Designing an antibody against a polymerase nucleotidyl transferase domain

The target is a polymerase nucleotidyl transferase domain-containing protein from Actinomycetes: MTIDFDTLMPQLRALCEKYDVVELSVFGSVARGSDGPDSDVDLLYLLKPDTQIGLEFFGFQEELEDLLGRKVDVVPKKYLHWFIRDAVLAEAKDLHVAA

The starting Fv has heavy (HC) and light (LC) chains, each numbered sequentially: VH: QVQLVQSGAEVKKPGSSVKVSCKASGGTFSKSLVSWVRQAPGQGLEWMGWIIPDYGITNYAQKFQGRVIITADESSNTAYMELNSLKSEDTAVYYCAKGRVNLIENSSQGGGLDFPIWGQGTMVTVSS VL: DIVLTQTPLSLPVSLGDQASISCRSSQSLLQSDGNTYLHWYLQKPGQSPKLLIYKVSNRASGVPDRFSGSGSGTDFTLKISRVEAEDLGVYFCSQVTYDGVYTFGAGTKLELK

In silico complex, binder last:
């Protein structure tokens, strides 16, 4: 079944704020609505400028998996490969954008 | 060693559709770029499009935009190419080909965006 | 789309000859990451294409060192130092750049005189 992001939005926002994530988007089969129950959730993230990533950032993926009940792949937008950048960005759907 | 095994030859009428399958054997499509390339009799290679099965992300050659649909089923390690509104000039051998892809720029893991592994080809004949 | 022009289209040789095949692109293939994604394939009669050279000059696994690739920008060359019978077939160059679109050259047929 498709993930209900609207219901989970408060917890997603809280996780993003905890880890200094200013943008979180979904792409891939979940973004297109073609996902199955076992599909990975592919997330694109952007950190606050000058954020240093420590070992604690591994917890972001784990907490997202706990929240969504699915395997999660977190991909940094800043280092997205040029080969797929336009294709990923064209289908990505924002879940969180900090003001 | 990963092998790509394609579905068998097909004979089609103009205006119909064809769907060719490409199954990975001895491996998976994880972190893979899967491309479809065709070759008309006596002609060169023509790229049609690719898919990254992990994410379902596709890109199509402009010539085929609107007629080709490339999909993948991760659970069966199978990619598909569907070509609609067939014409006689679509008579060709259709190849699937696979290489590595990484979403994050990393020179130590980066493939060449080349295709080291090819299927055996599927002949599609479009005739009245 | 980036056009790749191969010359010659037909290259008759004797076994043991050196062979040289040119691929010229309609625009520079240098990417922002400093790489050039120009590849060479060999298709022997009745077979699928086989990767020979990736990223201009890197030999694929199992490819003999008599094959070498060179070039930059818009001009690329595949050389075979001593042609063997197993080298006969059609050679294609291929590229991908910023828009993720692949193109192939028209092919060069390496054949016996």
């Amino acid at each position: 079944m498709t993930i209900d992001f609207d219901t989970l939005m408060p917890q997603l926002r809280a996780l993003c704020e905890k880890y200094d994530v200013v943008e979180l988007s979904v792409f891939g089969s979940v973004a297109r609505g073609s996902d199955g129950p076992d599909s990975d959730v592919d997330l694109l993230y952007l950190l606050k400028p000058d954020t240093q990533i420590g070992l604690e950032f591994f917890g972001f993926q784990e907490e997202l998996e706990d929240l969504l009940g699915r395997k999660v792949d977190v991909v940094p937008k800043k280092y997205l490969h040029w080969f797929i950048r336009d294709a990923v960005l064209a289908e990505a759907k924002d879940l969180h954008v900090a003001a | 060693q990963v092998q790509l095994v394609q579905s068998g030859a097909e004979v089609k009428k103009p205006g119909s559709s064809v769907k060719v399958s490409c199954k990975a054997s001895g491996g998976t499509f994880s972190k893979s770029l899967v491309s479809w390339v065709r070759q008309a009799p006596g002609q060169g290679l023509e790229w049609m499009g690719w898919i990254i099965p992990d994410y379902g992300i596709t890109n199509y050659a402009q010539k085929f935009q609107g007629r080709v649909i490339i999909t993948a089923d991760e659970s069966s390690n199978t990619a598909y190419m569907e070509l609609n509104s067939l014409k006689s000039e679509d008579t060709a051998v259709y190849y699937c080909a696979k290489g590595r892809v990484n979403l994050i720029e990393n020179s130590s893991q980066g493939g060449g965006l080349d295709f080291p592994i090819w299927g055996q080809g599927t002949m599609v004949t479009v005739s009245s | 789309d980036i056009v790749l022009t191969q010359t010659p289209l037909s290259l008759p040789v004797s076994l043991g000859d050196q062979a040289s095949i040119s691929c010229r692109s309609s625009q520079s293939l240098l990417q922002s990451d400093g790489n050039t994604y120009l590849h060479w394939y060999l298709q022997k009669p009745g077979q699928s294409p086989k990767l020979l050279i990736y990223k201009v000059s890197n030999r694929a696994s199992g490819v003999p060192d008599r094959f070498s690739g060179s070039g930059s920008g818009t001009d690329f060359t595949l050389k075979i130092s001593r042609v063997e019978a197993e080298d006969l077939g059609v050679y294609f160059c291929s590229q991908v750049t910023y828009d993720g679109v692949y193109t192939f050259g028209a092919g060069t047929k390496l054949e016996l005189k």

All structures and binding changes here are computed predictions, not observations.

The first variant changes T to S at LC position 97 and G to K at LC position 100, which graze target W82 and F83, respectively. Swapping these in is predicted to give a stronger binder. LC S97 still only grazes, but LC K100 packs against both target rings and forms a salt bridge with target D86. Lysine's long stem and charged tip probably suit this mixed surface, though neither substitution is tested alone. This becomes the parent sequence.

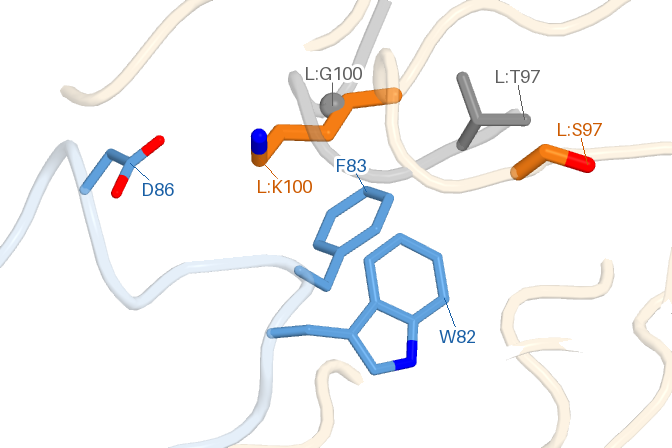
G to K at LC position 100 and T to S at LC position 97 near target W82, F83 and D86, with old side chains gray, new ones orange and target residues blue. These views use one predicted model apiece and draw its polar contacts as dashes; the text goes by what most predictions agree on, which may be fewer bonds.

Next come W to F at HC position 50, G to E at HC position 56, Q to L at LC position 31 and K to Y at LC position 100. The originals touch target F83, R32 (faintly), W82 and the W82/F83/D86 patch, respectively. The variant is predicted to bind less readily. Packing persists and HC E56 pairs with target R32, but LC Y100 trades the D86 salt bridge for a hydrogen bond to the target backbone, possibly a poor exchange.

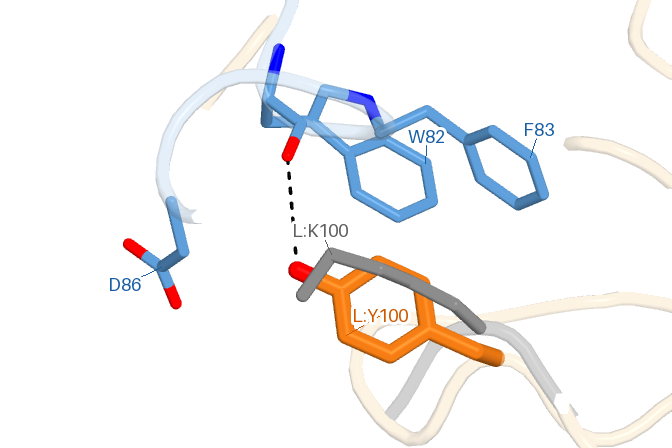
K to Y at LC position 100, beside target W82, F83 and D86.

Returning to the parent sequence, we try K to R at HC position 31, L to K at HC position 113, V to T at LC position 96 and Y to W at LC position 98. HC K31 pairs with target D73, HC L113 packs against target W82 and F83, and the LC residues brush that patch. The predicted effect is a large reduction in binding, with no reliable bound structure. Burying a charge against the target's aromatic rings is one plausible cause.

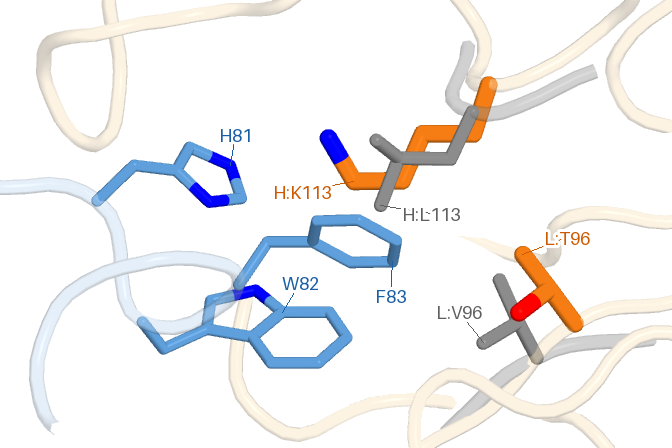
L to K at HC position 113 and V to T at LC position 96, near target H81, W82 and F83.

Another variant combines S to H at HC position 32, I to K at HC position 104, E to N at HC position 105 and D to N at LC position 33. HC S32 makes no stable contact, HC I104 rests on target P76 and Y79, HC E105 bonds backbone to backbone with target Y79, and LC D33 hydrogen-bonds to target H81 and W82. These swaps are expected to leave a much weaker binder. The model cannot place it confidently; lysine may suit the nonpolar proline surface poorly.

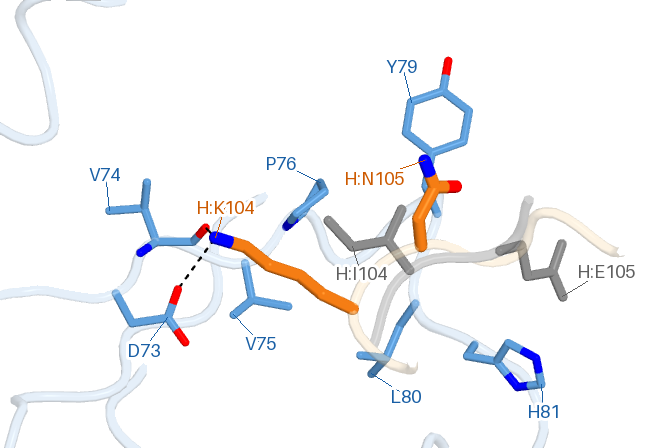
I to K at HC position 104 and E to N at HC position 105, along target P76, Y79 and H81.

We next pair E to N at HC position 105 and D to N at LC position 33 with Q to D at LC position 31 and Y to S at LC position 37. All three original LC residues pack around target W82, while HC E105 lies against target H81. Predicted binding falls steeply, again without a dependable structure. Smaller polar side chains may leave the tryptophan uncovered.

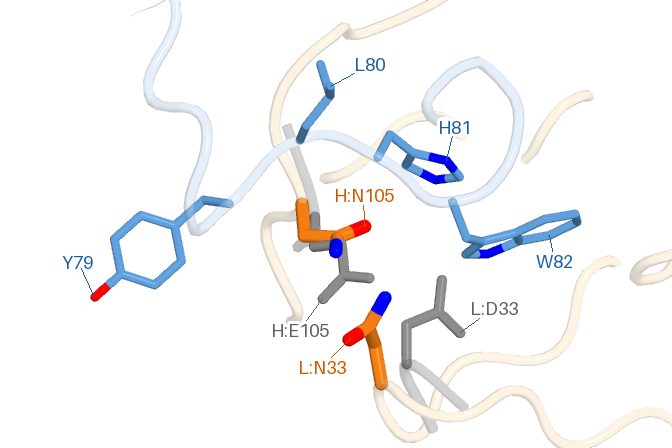
E to N at HC position 105 and D to N at LC position 33, near target Y79, H81 and W82.

Now consider L to H at HC position 103 and Y to W at LC position 102. The leucine packs on target I84 and bonds backbone to backbone with target H81; the tyrosine meets target F83. The predicted effect is roughly neutral. These contacts survive, and HC H103 also reaches target F27 and V75, suggesting both sites accept other bulky residues.

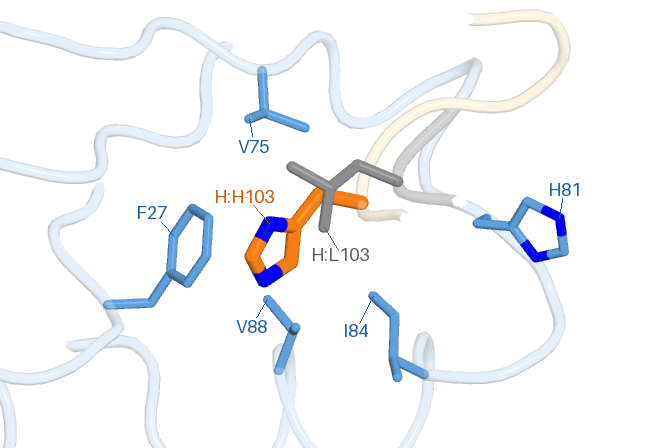
L to H at HC position 103, among target F27, V75, H81 and I84.

The next substitutions are G to R at HC position 56, V to W at LC position 96, S to P at LC position 97 and Y to F at LC position 102. HC G56 skims target R32, and the LC residues border target W82 and F83. The variant is predicted to be a far weaker binder, with no trustworthy placement. Repulsion between arginines, crowding by tryptophan or a loop bent by proline could each contribute.

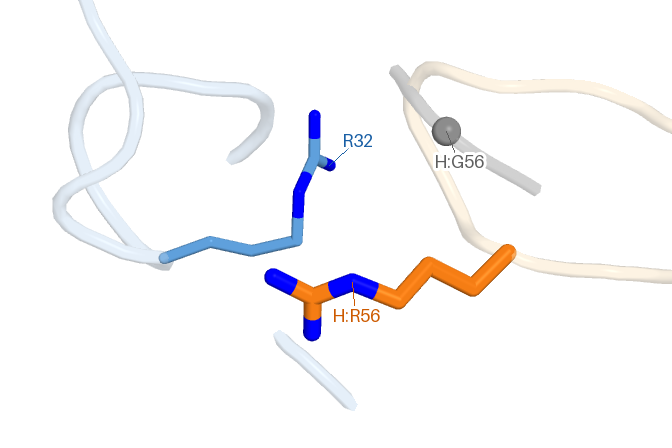
G to R at HC position 56, beside target R32.

We then change V to T at HC position 101, which brushes target F83 and I84, and L to I at HC position 113, which covers target W82 and F83. The variant is predicted to bind far less readily, and no confident complex emerges. Though conservative, these substitutions add polarity and shift a branch point, which a snug nonpolar site may not tolerate.

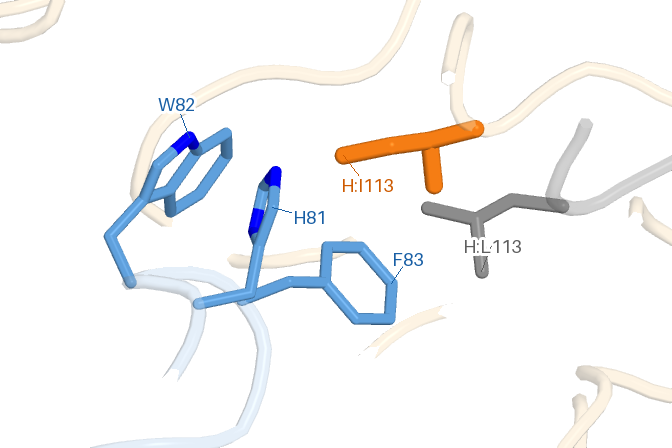
L to I at HC position 113, near target H81, W82 and F83.

Here E to N at HC position 105 accompanies K to F at LC position 100. The glutamate lies along target Y79 and H81, and the lysine pairs with target D86. The computed effect is a large reduction, leaving the bound arrangement uncertain. Every variant with HC N105 fares this way, so glutamate may matter, although it is never changed alone.

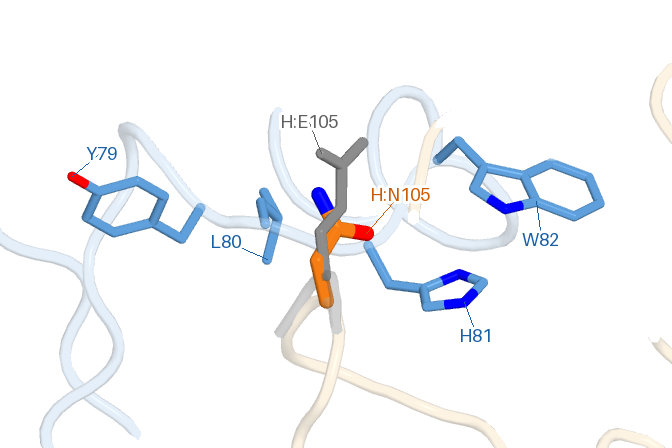
E to N at HC position 105, beside target Y79, L80 and H81.

Next are L to G at HC position 33, which packs against target F83, and Y to R at LC position 37, which covers target W82 and hydrogen-bonds to H81. Swapping these in is predicted to weaken the binder greatly. No credible structure results, perhaps because both target rings lose a packing partner.

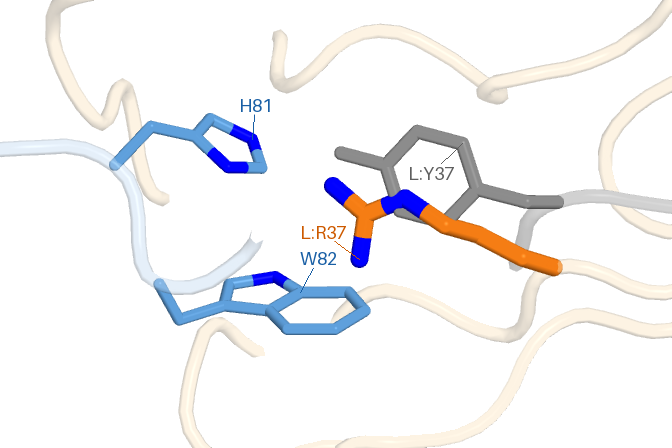
Y to R at LC position 37, near target H81 and W82.

We try I to M at HC position 57, touching target A87, with D to G at LC position 33, bonded to target H81 and W82. The variant is predicted to bind about as before. HC M57 additionally reaches target I84, while LC G33 loses contact. Either the aspartate is dispensable or added packing compensates.

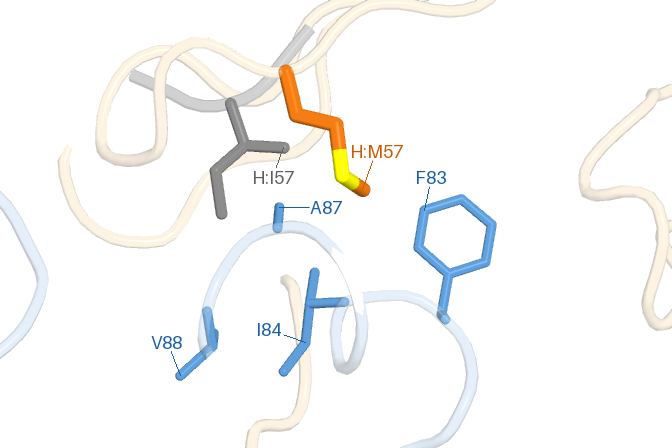
I to M at HC position 57, near target I84 and A87.

Another pairing is W to V at HC position 50 and K to F at LC position 100, both originally against target F83. The predicted effect is a sharp reduction, with no reliable complex. Valine may leave a gap, and phenylalanine cannot supply lysine's polar bonding.

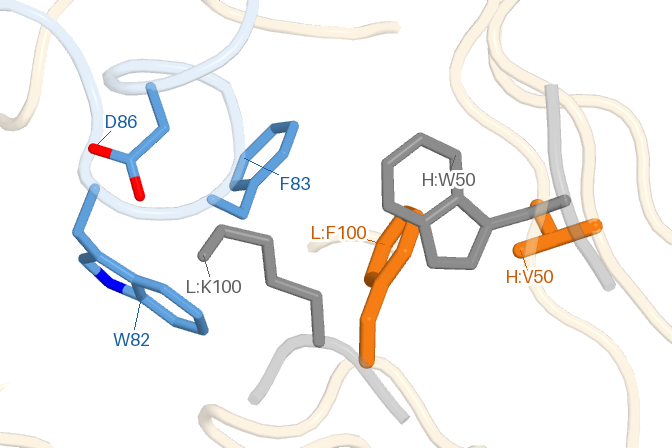
K to F at LC position 100 and W to V at HC position 50, around target W82, F83 and D86.

Now come V to L at HC position 101, N to P at HC position 102, G to N at HC position 111 and Q to A at LC position 31. HC V101 grazes target F83 and I84, HC N102 meets target H81, HC G111 lacks stable contact, and LC Q31 touches target W82. Together they are predicted to give a stronger binder, the new parent sequence. HC L101 now packs against target F83 and I84, HC P102 keeps the H81 contact, and HC K31 adds salt bridges to target D40 and D42. HC N111 and LC A31 make little or no contact. Better filling and a stiffer loop are plausible, but inseparable, explanations.

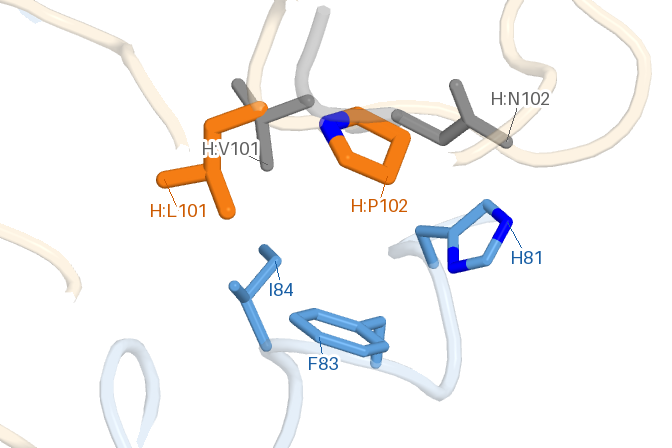
N to P at HC position 102 and V to L at HC position 101, against target H81, F83 and I84.

From there we change I to G at HC position 104, resting on target P76, and K to I at LC position 100, now hydrogen-bonded to the target F83 backbone. The variant is predicted to bind much less readily. Glycine abandons P76, isoleucine packs without the hydrogen bond, and HC E105 loses a salt bridge to target R85. These losses probably add up.

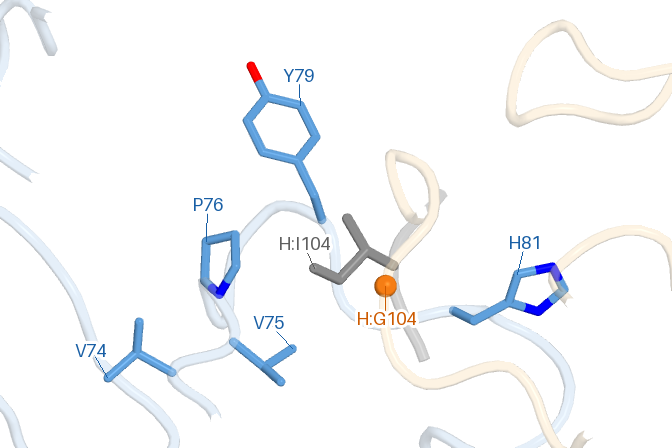
I to G at HC position 104, near target P76, Y79 and H81.

Next, P to Y at HC position 102 joins Y to L at LC position 37. Both originals contact target H81, and the tyrosine also covers target W82. The predicted effect is a reduction. LC L37 keeps the packing but cannot hydrogen-bond, HC Y102 only skims target H81, and HC K31 loses its salt bridges, suggesting a less favorable seating.

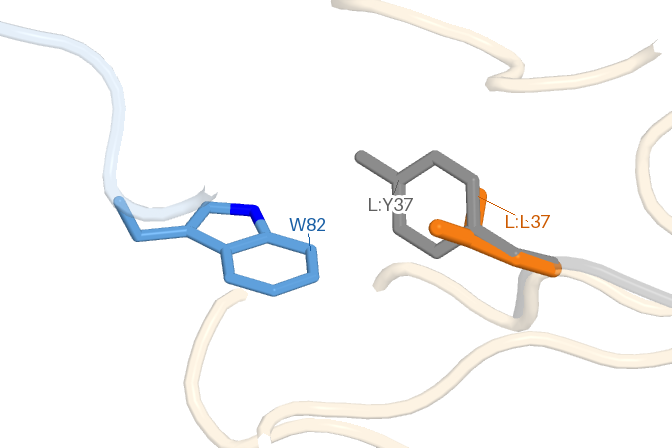
Y to L at LC position 37 beside target W82, with the old binder overlaid on the new pose.

We then try D to E at HC position 54, which makes a backbone hydrogen bond with target R32, and P to N at HC position 102, against target H81. These swaps are expected to leave a weaker binder. HC E54 sits near the like-charged target D73, and HC K31 again loses its salt bridges. Repulsion may contribute, as may losing the proline.

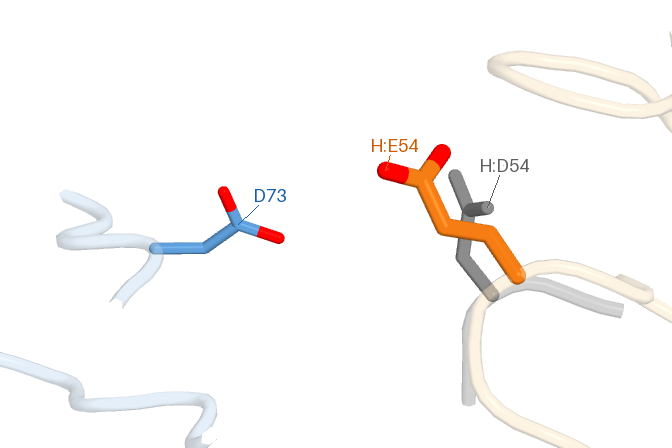
D to E at HC position 54 near target D73, with the old binder overlaid on the new pose.

Consider I to V at HC position 104, on target P76, with Y to K at LC position 98, which brushes target W82. The variant is predicted to bind about as readily as the parent sequence. Both contacts persist, so valine appears large enough here.

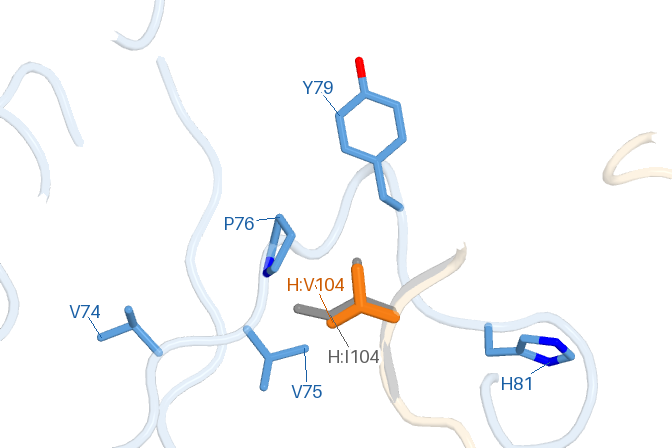
I to V at HC position 104, beside target P76 and Y79.

We also combine I to V at HC position 104 with Y to G at HC position 55, where tyrosine packs against target A87 and hydrogen-bonds to E91. The predicted effect is an improvement, and both substitutions are kept. HC V104 holds target P76, HC G55 merely grazes target R32, and HC D54 gains a salt bridge to R32, despite nearing the like-charged target D42. Since valine seemed neutral before, glycine probably helps, perhaps by letting the loop settle.

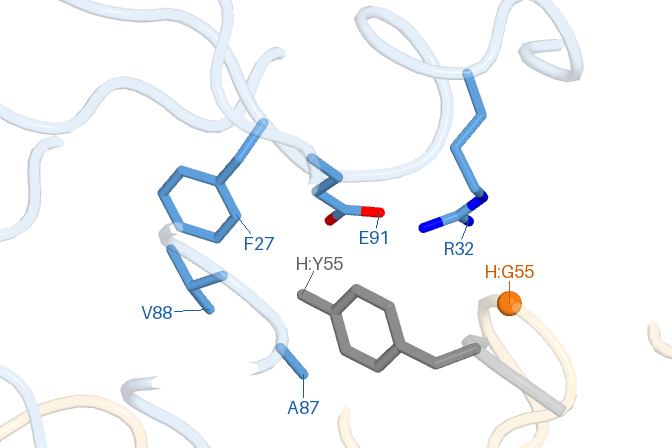
Y to G at HC position 55, near target R32, A87 and E91.

This variant is the best overall, with a confidently modelled interface and far better predicted binding than the start: VH: QVQLVQSGAEVKKPGSSVKVSCKASGGTFSKSLVSWVRQAPGQGLEWMGWIIPDGGITNYAQKFQGRVIITADESSNTAYMELNSLKSEDTAVYYCAKGRLPLVENSSQGNGLDFPIWGQGTMVTVSS VL: DIVLTQTPLSLPVSLGDQASISCRSSQSLLASDGNTYLHWYLQKPGQSPKLLIYKVSNRASGVPDRFSGSGSGTDFTLKISRVEAEDLGVYFCSQVSYDKVYTFGAGTKLELK

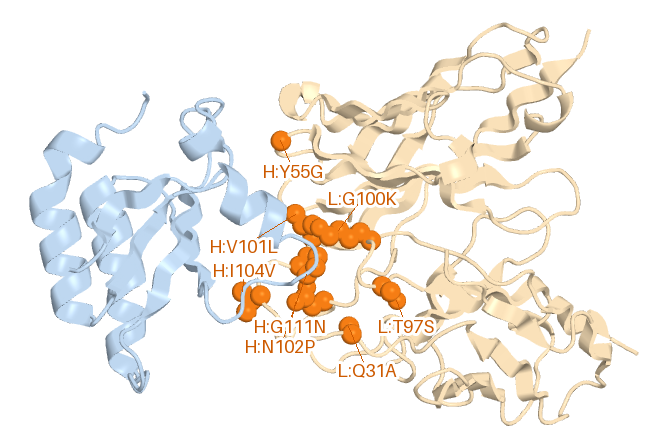
The final complex, with the target pale blue, the binder pale orange and side chains differing from the start as orange spheres.

The predictions favor enclosing target W82, F83 and I84 with large nonpolar side chains: HC L33, W50, L101 and L113, plus LC Y37, whose hydroxyl also bonds to target H81. LC position 100 favors lysine, offering both packing and a polar tip. Along target V75 to H81, they favor proline at HC position 102, a bulky residue at 103, valine or isoleucine at 104 and glutamate at 105, with backbone hydrogen bonds anchoring the loop. Charges should be complementary: HC K31 for target D42 and D73, HC D54 beside a small residue at 55 for target R32, and HC E105 for target R85. Although these lessons come from combined substitutions, the predictions argue against shrinking the main packing residues, putting charge at HC position 113, lengthening HC D54 or replacing LC K100 with a nonpolar residue.